Client: How can a nanobody grip a site where greasy leucines and isoleucines lie among polar glutamines and exposed backbone? The target is small ribosomal subunit protein bS16c.

Target sequence: MVKLRLKRYGRKKQPSYRIVVMDSRNKRDGKAIEELGFYNPINNETRVDISKVLQRLAQGAQTTRTVQNILNKAQIIAKENN

Starting nanobody: QVQLQESGGGLVQAGGSLRLSCAASGRISSDYIMGWFRQAPGKEREFVTAINSRGRPLNYADSVKGRFTISRDNAKNTAYLQMNSLKPEDTAVYYCAGLNFDYSGGGGISAYWGQGTQVTVSS

Computed backbone of the complex, before any changes:
Amino acid sequence: MVKLRLKRYGRKKQPSYRIVVMDSRNKRDGKAIEELGFYNPINNETRVDISKVLQRLAQGAQTTRTVQNILNKAQIIAKENN
Amino acid sequence: QVQLQESGGGLVQAGGSLRLSCAASGRISSDYIMGWFRQAPGKEREFVTAINSRGRPLNYADSVKGRFTISRDNAKNTAYLQMNSLKPEDTAVYYCAGLNFDYSGGGGISAYWGQGTQVTVSS
Repeated sequence: MVKLRLKRYGRKKQPSYRIVVMDSRNKRDGKAIEELGFYNPINNETRVDISKVLQRLAQGAQTTRTVQNILNKAQIIAKENN
Repeated sequence: QVQLQESGGGLVQAGGSLRLSCAASGRISSDYIMGWFRQAPGKEREFVTAINSRGRPLNYADSVKGRFTISRDNAKNTAYLQMNSLKPEDTAVYYCAGLNFDYSGGGGISAYWGQGTQVTVSS
């Protein structure tokens, strides 16, 4: 099973994130299978490979709530309650 | 559960047009994404395009940009794929896909597929 997650980069007060595909069963490596984009929470800059994200989700990949919130802010999904 | 039913496939000559439809029924979330994938013989299923619940097209595969247009009618829960200037390379089974989002848990997503509709473009 694969999952779309944030992987933290950057400094303590200046965090940046990569949106990555991870195998949830392979905890030893912690390595990303694929990088799908970038998110900077300070300025809300988001860069996402939409085709790859949607392909992974349609193939059964799951997300964290944090990734779903990012996709909503990028207007890829349109959550009603935010 | 969500059920997807595709229609509109067939045989068409190169340069022609077809319009595919995908009707969704069942328990559909307000942020439901609909899209199209295709699979040519001997190839992996590939992304074609998708549209979010507000009617915004999210992307098009490079091979179809400028020729294919996705739209949706939310009153009918139906997505459409207008395929113009068709090429033999567009020959494939076209699958409708849908994504339901579940926010009550830890970010669950349910993916649904239609049965596929054959599109054949003759030269």

Consultant: It has to cover the hydrophobic side chains without leaving buried polar groups short of partners. All structures and binding outcomes here are computed predictions, with nothing measured experimentally. Numbering is sequential along each chain, not by an antibody scheme.

At the start, binder framework residues F37, F47 and W113 meet the target helix spanning S51 to A58. Among the binding loops, CDR1 and CDR2 reach target Q75 to E80, while CDR3 stretches from target L57 to K79. Each variant is built on the best design so far, the incumbent, and compared with it.

Client: Does S30→N reduce the binder's affinity?

Consultant: No, predicted affinity seems steady. Serine in CDR1 hydrogen-bonds to target E80, which asparagine only grazes. Binder D31 gains a bond to the target's A78 backbone, perhaps compensating. The starting design remains the incumbent.

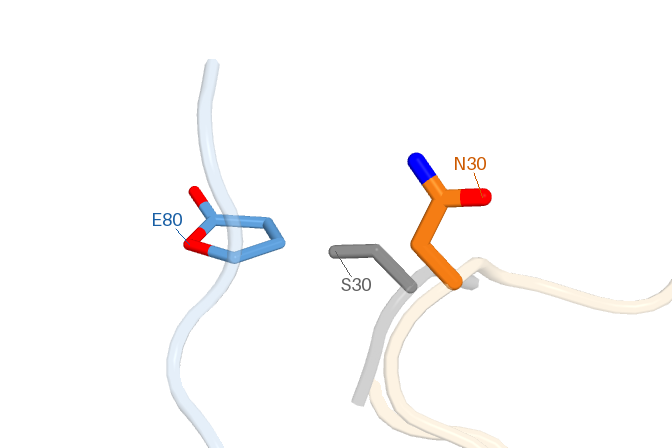
S30→N near target E80, with the old side chain gray, the new one orange and target residues blue. In every panel, a dashed line is a polar contact in that particular model; a bond that most other predictions lack is treated as absent in the text.

Client: Weaker or stronger with L99→R and Y103→K?

Consultant: Weaker, in the prediction. In CDR3, leucine rests against target L57 and A58, and tyrosine against target Q68 and K79. Both become flexible cations, which may suit those contacts poorly, but the variant cannot be placed reliably.

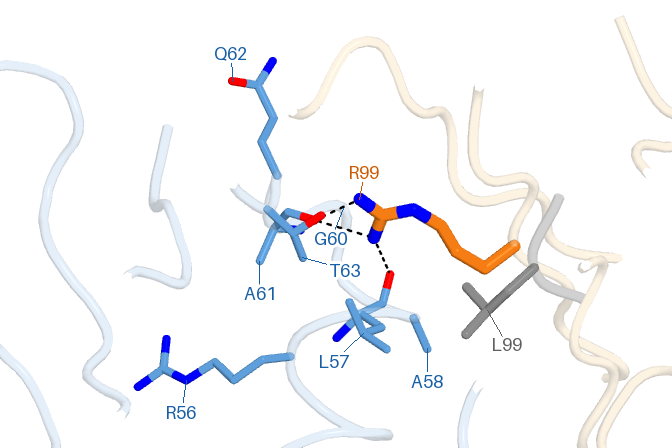
L99→R beside target L57, A58 and Q62.

Client: Is binding preserved with L99→R alone?

Consultant: No, it's predicted to fall. No dependable pose emerges, but a charged group plausibly pays to shed water against the nonpolar target L57 and A58, where leucine fits naturally.

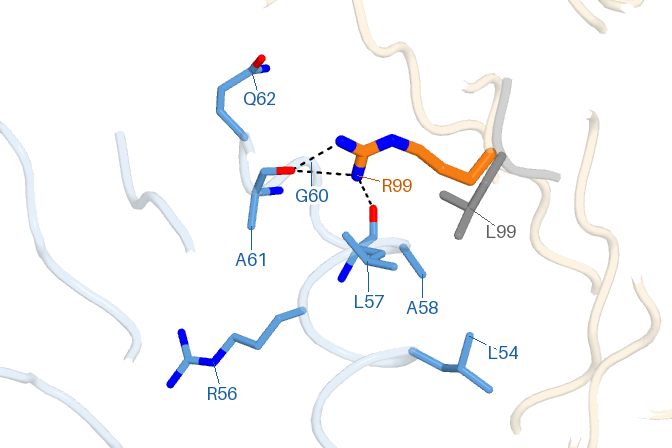
L99→R beside target L54, L57 and A58.

Client: Is pairing S30→N with L99→R likely to hurt?

Consultant: Yes, a large loss is predicted. The original contacts with target E80, L57 and A58 are all at stake. With the new pose uncertain, contacts cannot explain why the pair fares worse than arginine alone.

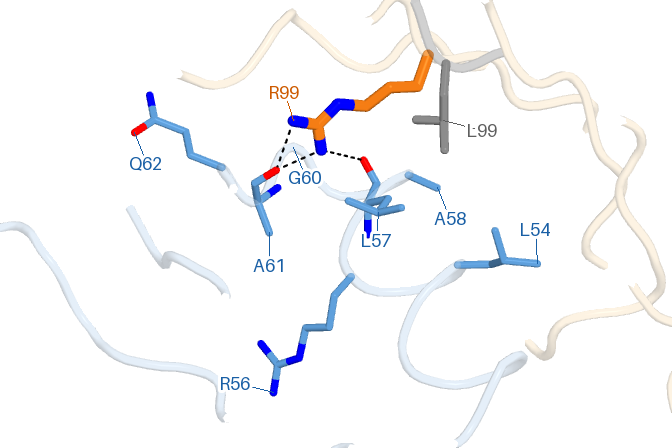
L99→R in the paired variant, near target L57 and A58.

Client: What's the effect of L58→I?

Consultant: Negative, as modelled. This CDR2 side chain keeps target I76 but trades target L54 for I50. Binder S30 and I109 also lose their bonds to target E80 and Q62. Branching closer to the backbone may disturb the fit, even with hydrophobicity conserved.

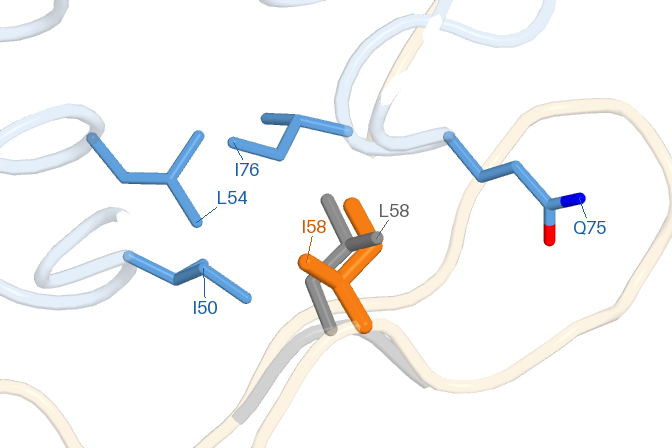
L58→I among target I50, L54 and I76.

Client: Does G105→Q reduce affinity?

Consultant: Yes, predicted affinity decreases. Neither residue makes steady target contact, yet the same bonds to target E80 and Q62 disappear. Glycine may allow a CDR3 shape that glutamine disfavors.

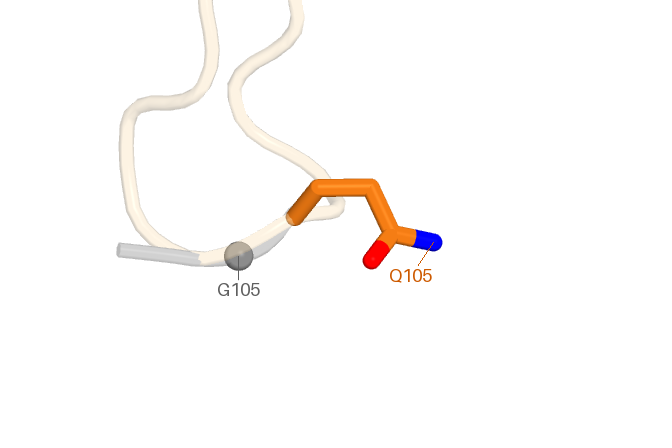
G105→Q, with the old binder laid onto the new pose and no target residue close enough to draw.

Client: Weaker or stronger with S30→D and L99→A?

Consultant: Weaker is the prediction, with no trustworthy pose. Aspartate could repel target E80, serine's former partner, while alanine offers target L57 and A58 less surface than leucine. Their shares of the loss cannot be separated.

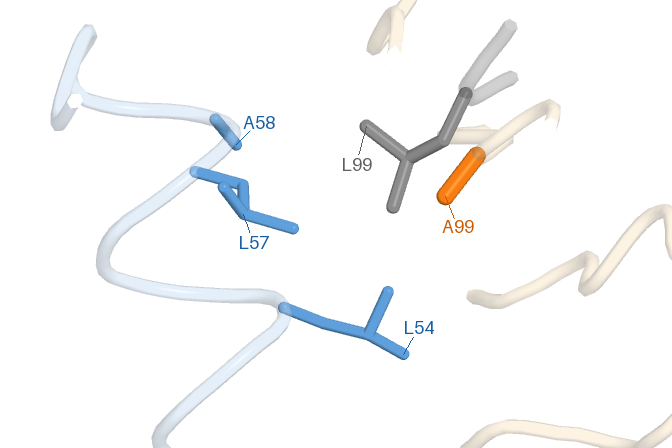
L99→A near target L54, L57 and A58.

Client: Is binding preserved in the I109→L variant?

Consultant: No, modelled binding is reduced. This CDR3 isoleucine touches target L57 and T63 while its backbone bonds to target Q62. Leucine keeps only the first contact, and contacts with target A78 and E80 vanish elsewhere. Isoleucine's shape may help position the backbone.

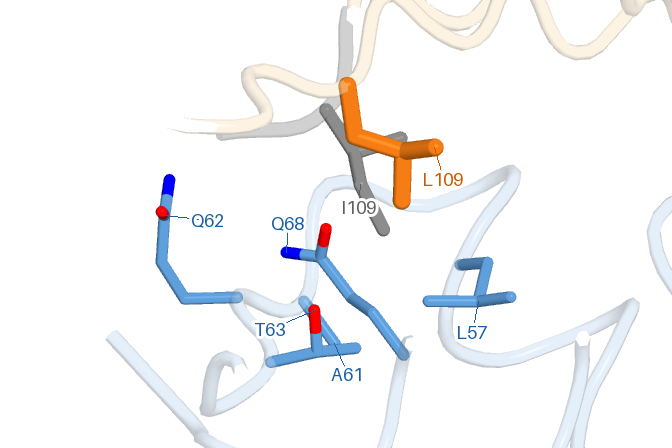
I109→L beside target L57, Q62 and T63.

Client: Is G107→S likely to hurt the interaction?

Consultant: Yes, it's expected to. Glycine in CDR3 only brushes target Q62 and Q68, whereas serine gains a backbone hydrogen bond to the latter. That gain doesn't explain the decline, though restricted loop geometry might.

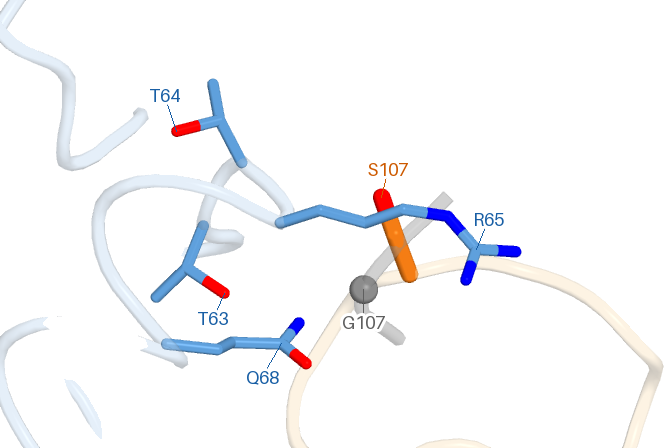
G107→S near target T63, R65 and Q68.

Client: What's the effect of I33→W with R56→S?

Consultant: Negative, by prediction. In CDR1, isoleucine meets target I77, while tryptophan meets target L71 and Q75. In CDR2, serine loses arginine's bond to target Q75. The pose shifts, adding packing on target L54 and Q68 but giving up E80. Either the added bulk or the missing bond could be responsible.

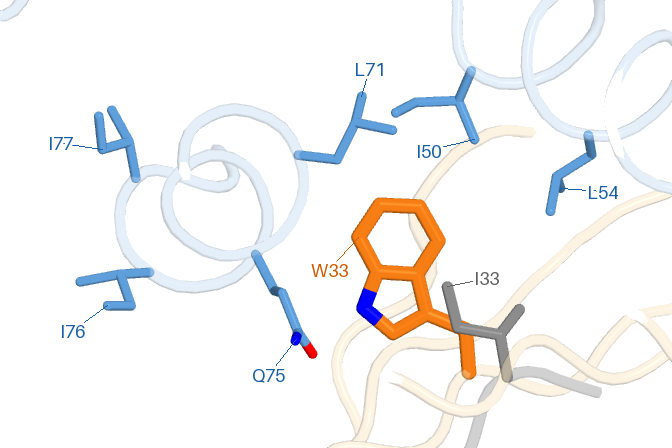
I33→W among target L71, Q75 and I77.

Client: Does Y32→K reduce affinity?

Consultant: Yes, computed affinity drops. Neither residue steadily touches the target, but nearby binder S30 loses its bond to target E80. The aromatic ring may support CDR1 from within.

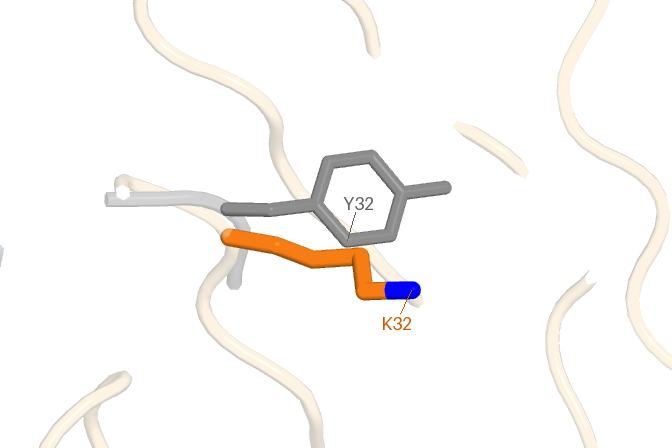
Y32→K, with no target residue close enough to draw.

Client: Weaker or stronger with N52→S and R54→F?

Consultant: Predicted weaker. In CDR2, asparagine bonds to the target's Q75 backbone and arginine lies against target A78. Serine may be too short for that bond, or phenylalanine may fit awkwardly; the pose is too uncertain to tell.

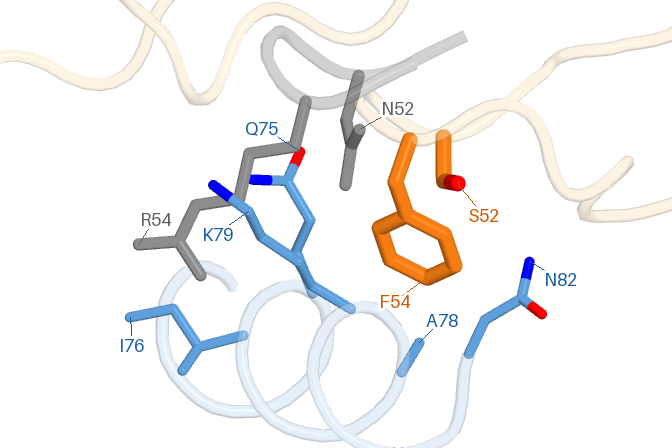
N52→S and R54→F near target Q75, I76 and A78.

Client: Is binding preserved with N52→I and S53→M?

Consultant: No, it's sharply reduced in the prediction, and no reliable arrangement emerges. Isoleucine's side chain cannot replace asparagine's bond to target Q75. Methionine also adds bulk where serine scarcely reaches target A78, so either could contribute.

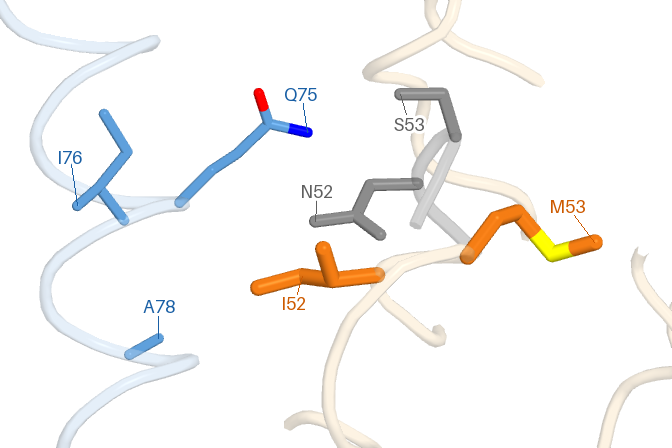
N52→I and S53→M near target Q75, I76 and A78.

Client: Are L58→P and Y103→L likely to hurt?

Consultant: Yes, badly, according to the prediction. Proline could distort CDR2 where leucine covers target L54 and I76, and losing tyrosine removes a broad ring from target Q68 and K79. Without a credible pose, both remain conjectures.

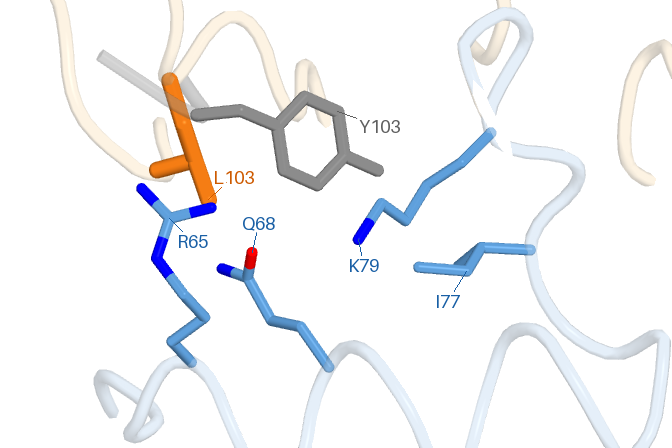
Y103→L laid onto the earlier design's pose, near target Q68, I77 and K79.

Client: What's the effect of S30→R with F101→Y?

Consultant: Negative, as computed. Arginine forms no steady contact, despite the opposite charge of target E80. The CDR3 ring moves from target I77 to Q68 and N72, perhaps because its new hydroxyl prefers polar neighbors. Binder N52 and I109 also lose their hydrogen bonds to the target.

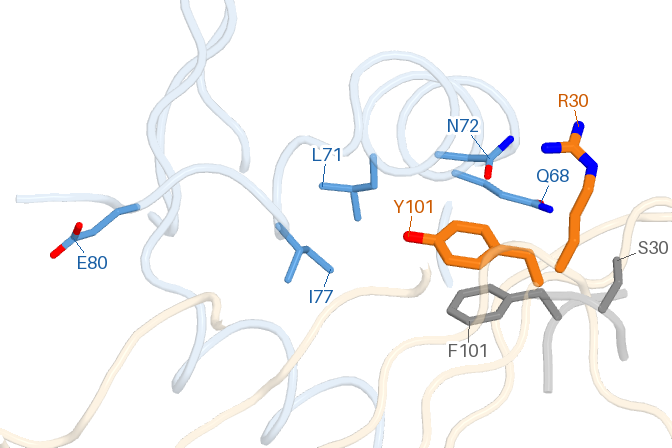
F101→Y and S30→R with target Q68, N72, I77 and E80.

Client: Do F101→M and S104→A reduce affinity?

Consultant: Yes, affinity is predicted to decrease. Methionine fails to keep phenylalanine's contact with target I77, and binder I109 loses its bond to target Q62. Binder position 104 has no steady contact either way. The missing ring is a plausible cause, though alanine could affect the loop.

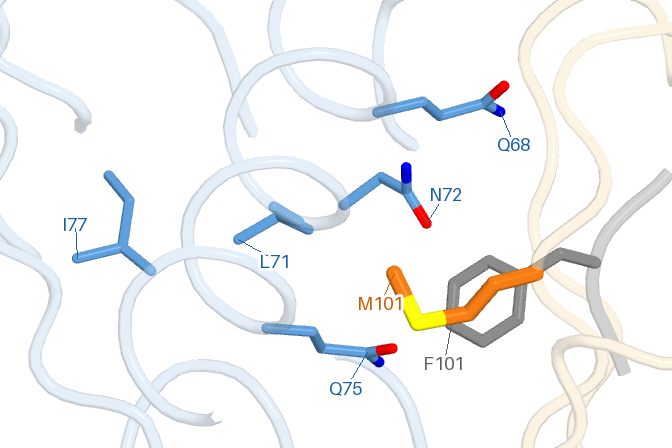
F101→M near target Q68, L71 and I77.

Client: Weaker or stronger with N52→L?

Consultant: Much weaker, the prediction says. Leucine is about asparagine's size but its side chain cannot bond to the target's Q75 backbone. Although the pose is unresolved, this lone substitution suggests that the polar amide matters.

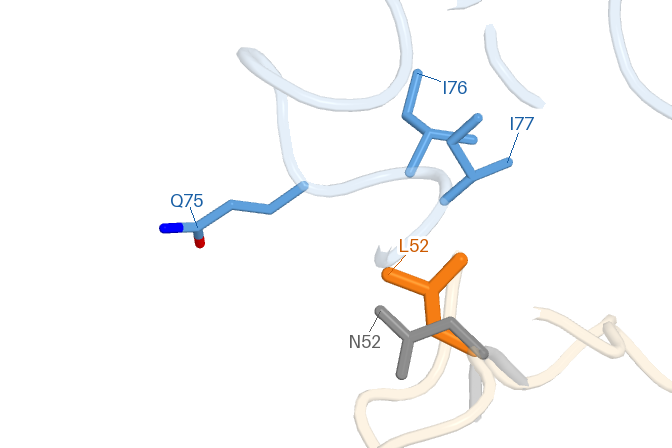
N52→L laid onto the earlier design's pose, near target Q75, I76 and I77.

Client: Is binding preserved in the G108→N variant?

Consultant: Preserved and improved, as predicted, so this becomes the incumbent. Glycine in CDR3 skims target Q62 and Q68, and asparagine skims only Q62. The larger changes are in CDR1: binder D31 gains bonds to the backbone of target A78 and K79, while binder S30 and I33 release target E80 and I77. The benefit therefore looks indirect.

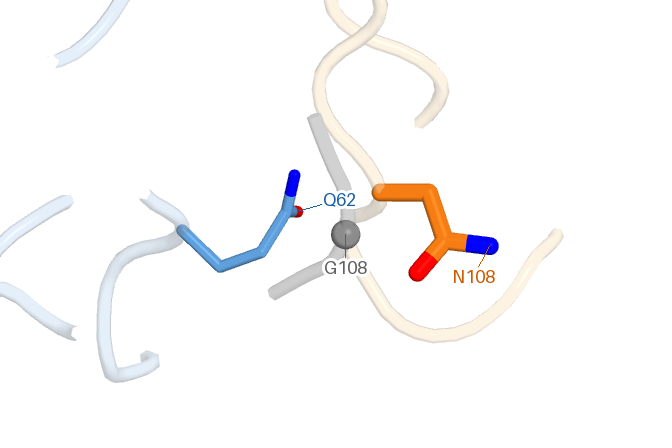
G108→N beside target Q62.

Client: Is adding S30→N and N59→I to that incumbent likely to hurt?

Consultant: No, it's predicted to help, and both are kept. In CDR2, isoleucine gives up asparagine's bond to target S51 and nestles against both I50 and S51. Binder F47 gains target Q55, while binder L58 loses target L54. Binder position 30 merely grazes the target's tail before and after. Better nonpolar packing at binder position 59 is plausible, but no variant isolates it.

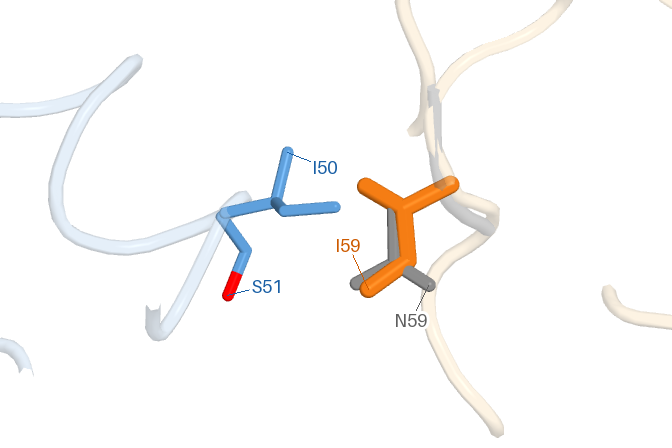
N59→I beside target I50 and S51.

Client: Which design comes out best overall?

Consultant: The one carrying S30→N, N59→I and G108→N. Its predicted binding is far better than the starting design's, with moderate confidence in the modelled interface.

Final sequence: QVQLQESGGGLVQAGGSLRLSCAASGRISNDYIMGWFRQAPGKEREFVTAINSRGRPLIYADSVKGRFTISRDNAKNTAYLQMNSLKPEDTAVYYCAGLNFDYSGGGNISAYWGQGTQVTVSS

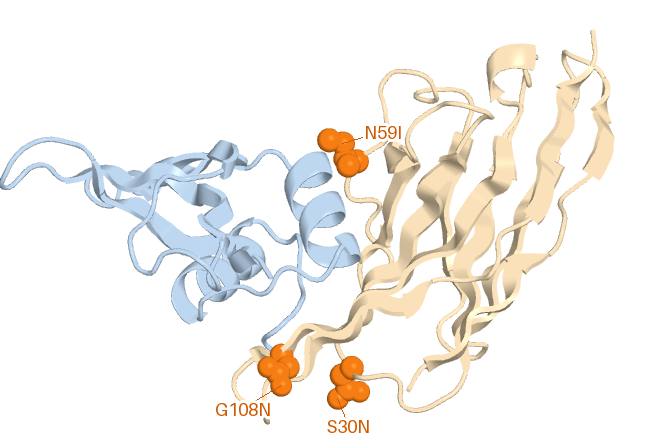
The whole final complex, with the target pale blue, the binder pale orange and side chains differing from the start as orange spheres.

Client: What does this target want from a binder?

Consultant: The predictions favor a closely fitted hydrophobic face along the target helix from I50 to A58, supplied by binder aromatics F37, F47 and W113 and aliphatics I59, L99 and A111. Binder I33, L58, F101 and Y103 extend that cover over target I76 and I77.

They also favor hydrogen bonds to the target's backbone: binder N52 to target Q75, binder D31 to target A78 and K79, and binder W113 to target A58. Binder R56 bonds to target Q75 too, and the backbones of binder G107 and I109 bond to target Q68 and Q62. Asparagine is favored at binder position 108 and tolerated at 30.

In the binder, the predictions argue against arginine at 99, a hydrophobic residue at 52, lysine in place of Y32, and the tested replacements of glycines 105 and 107. Keeping F101 and Y103 looks prudent, though that evidence comes only from paired substitutions. Even swapping leucine and isoleucine at 58 or 109 is disfavored, so side-chain shape appears to matter along with hydrophobicity.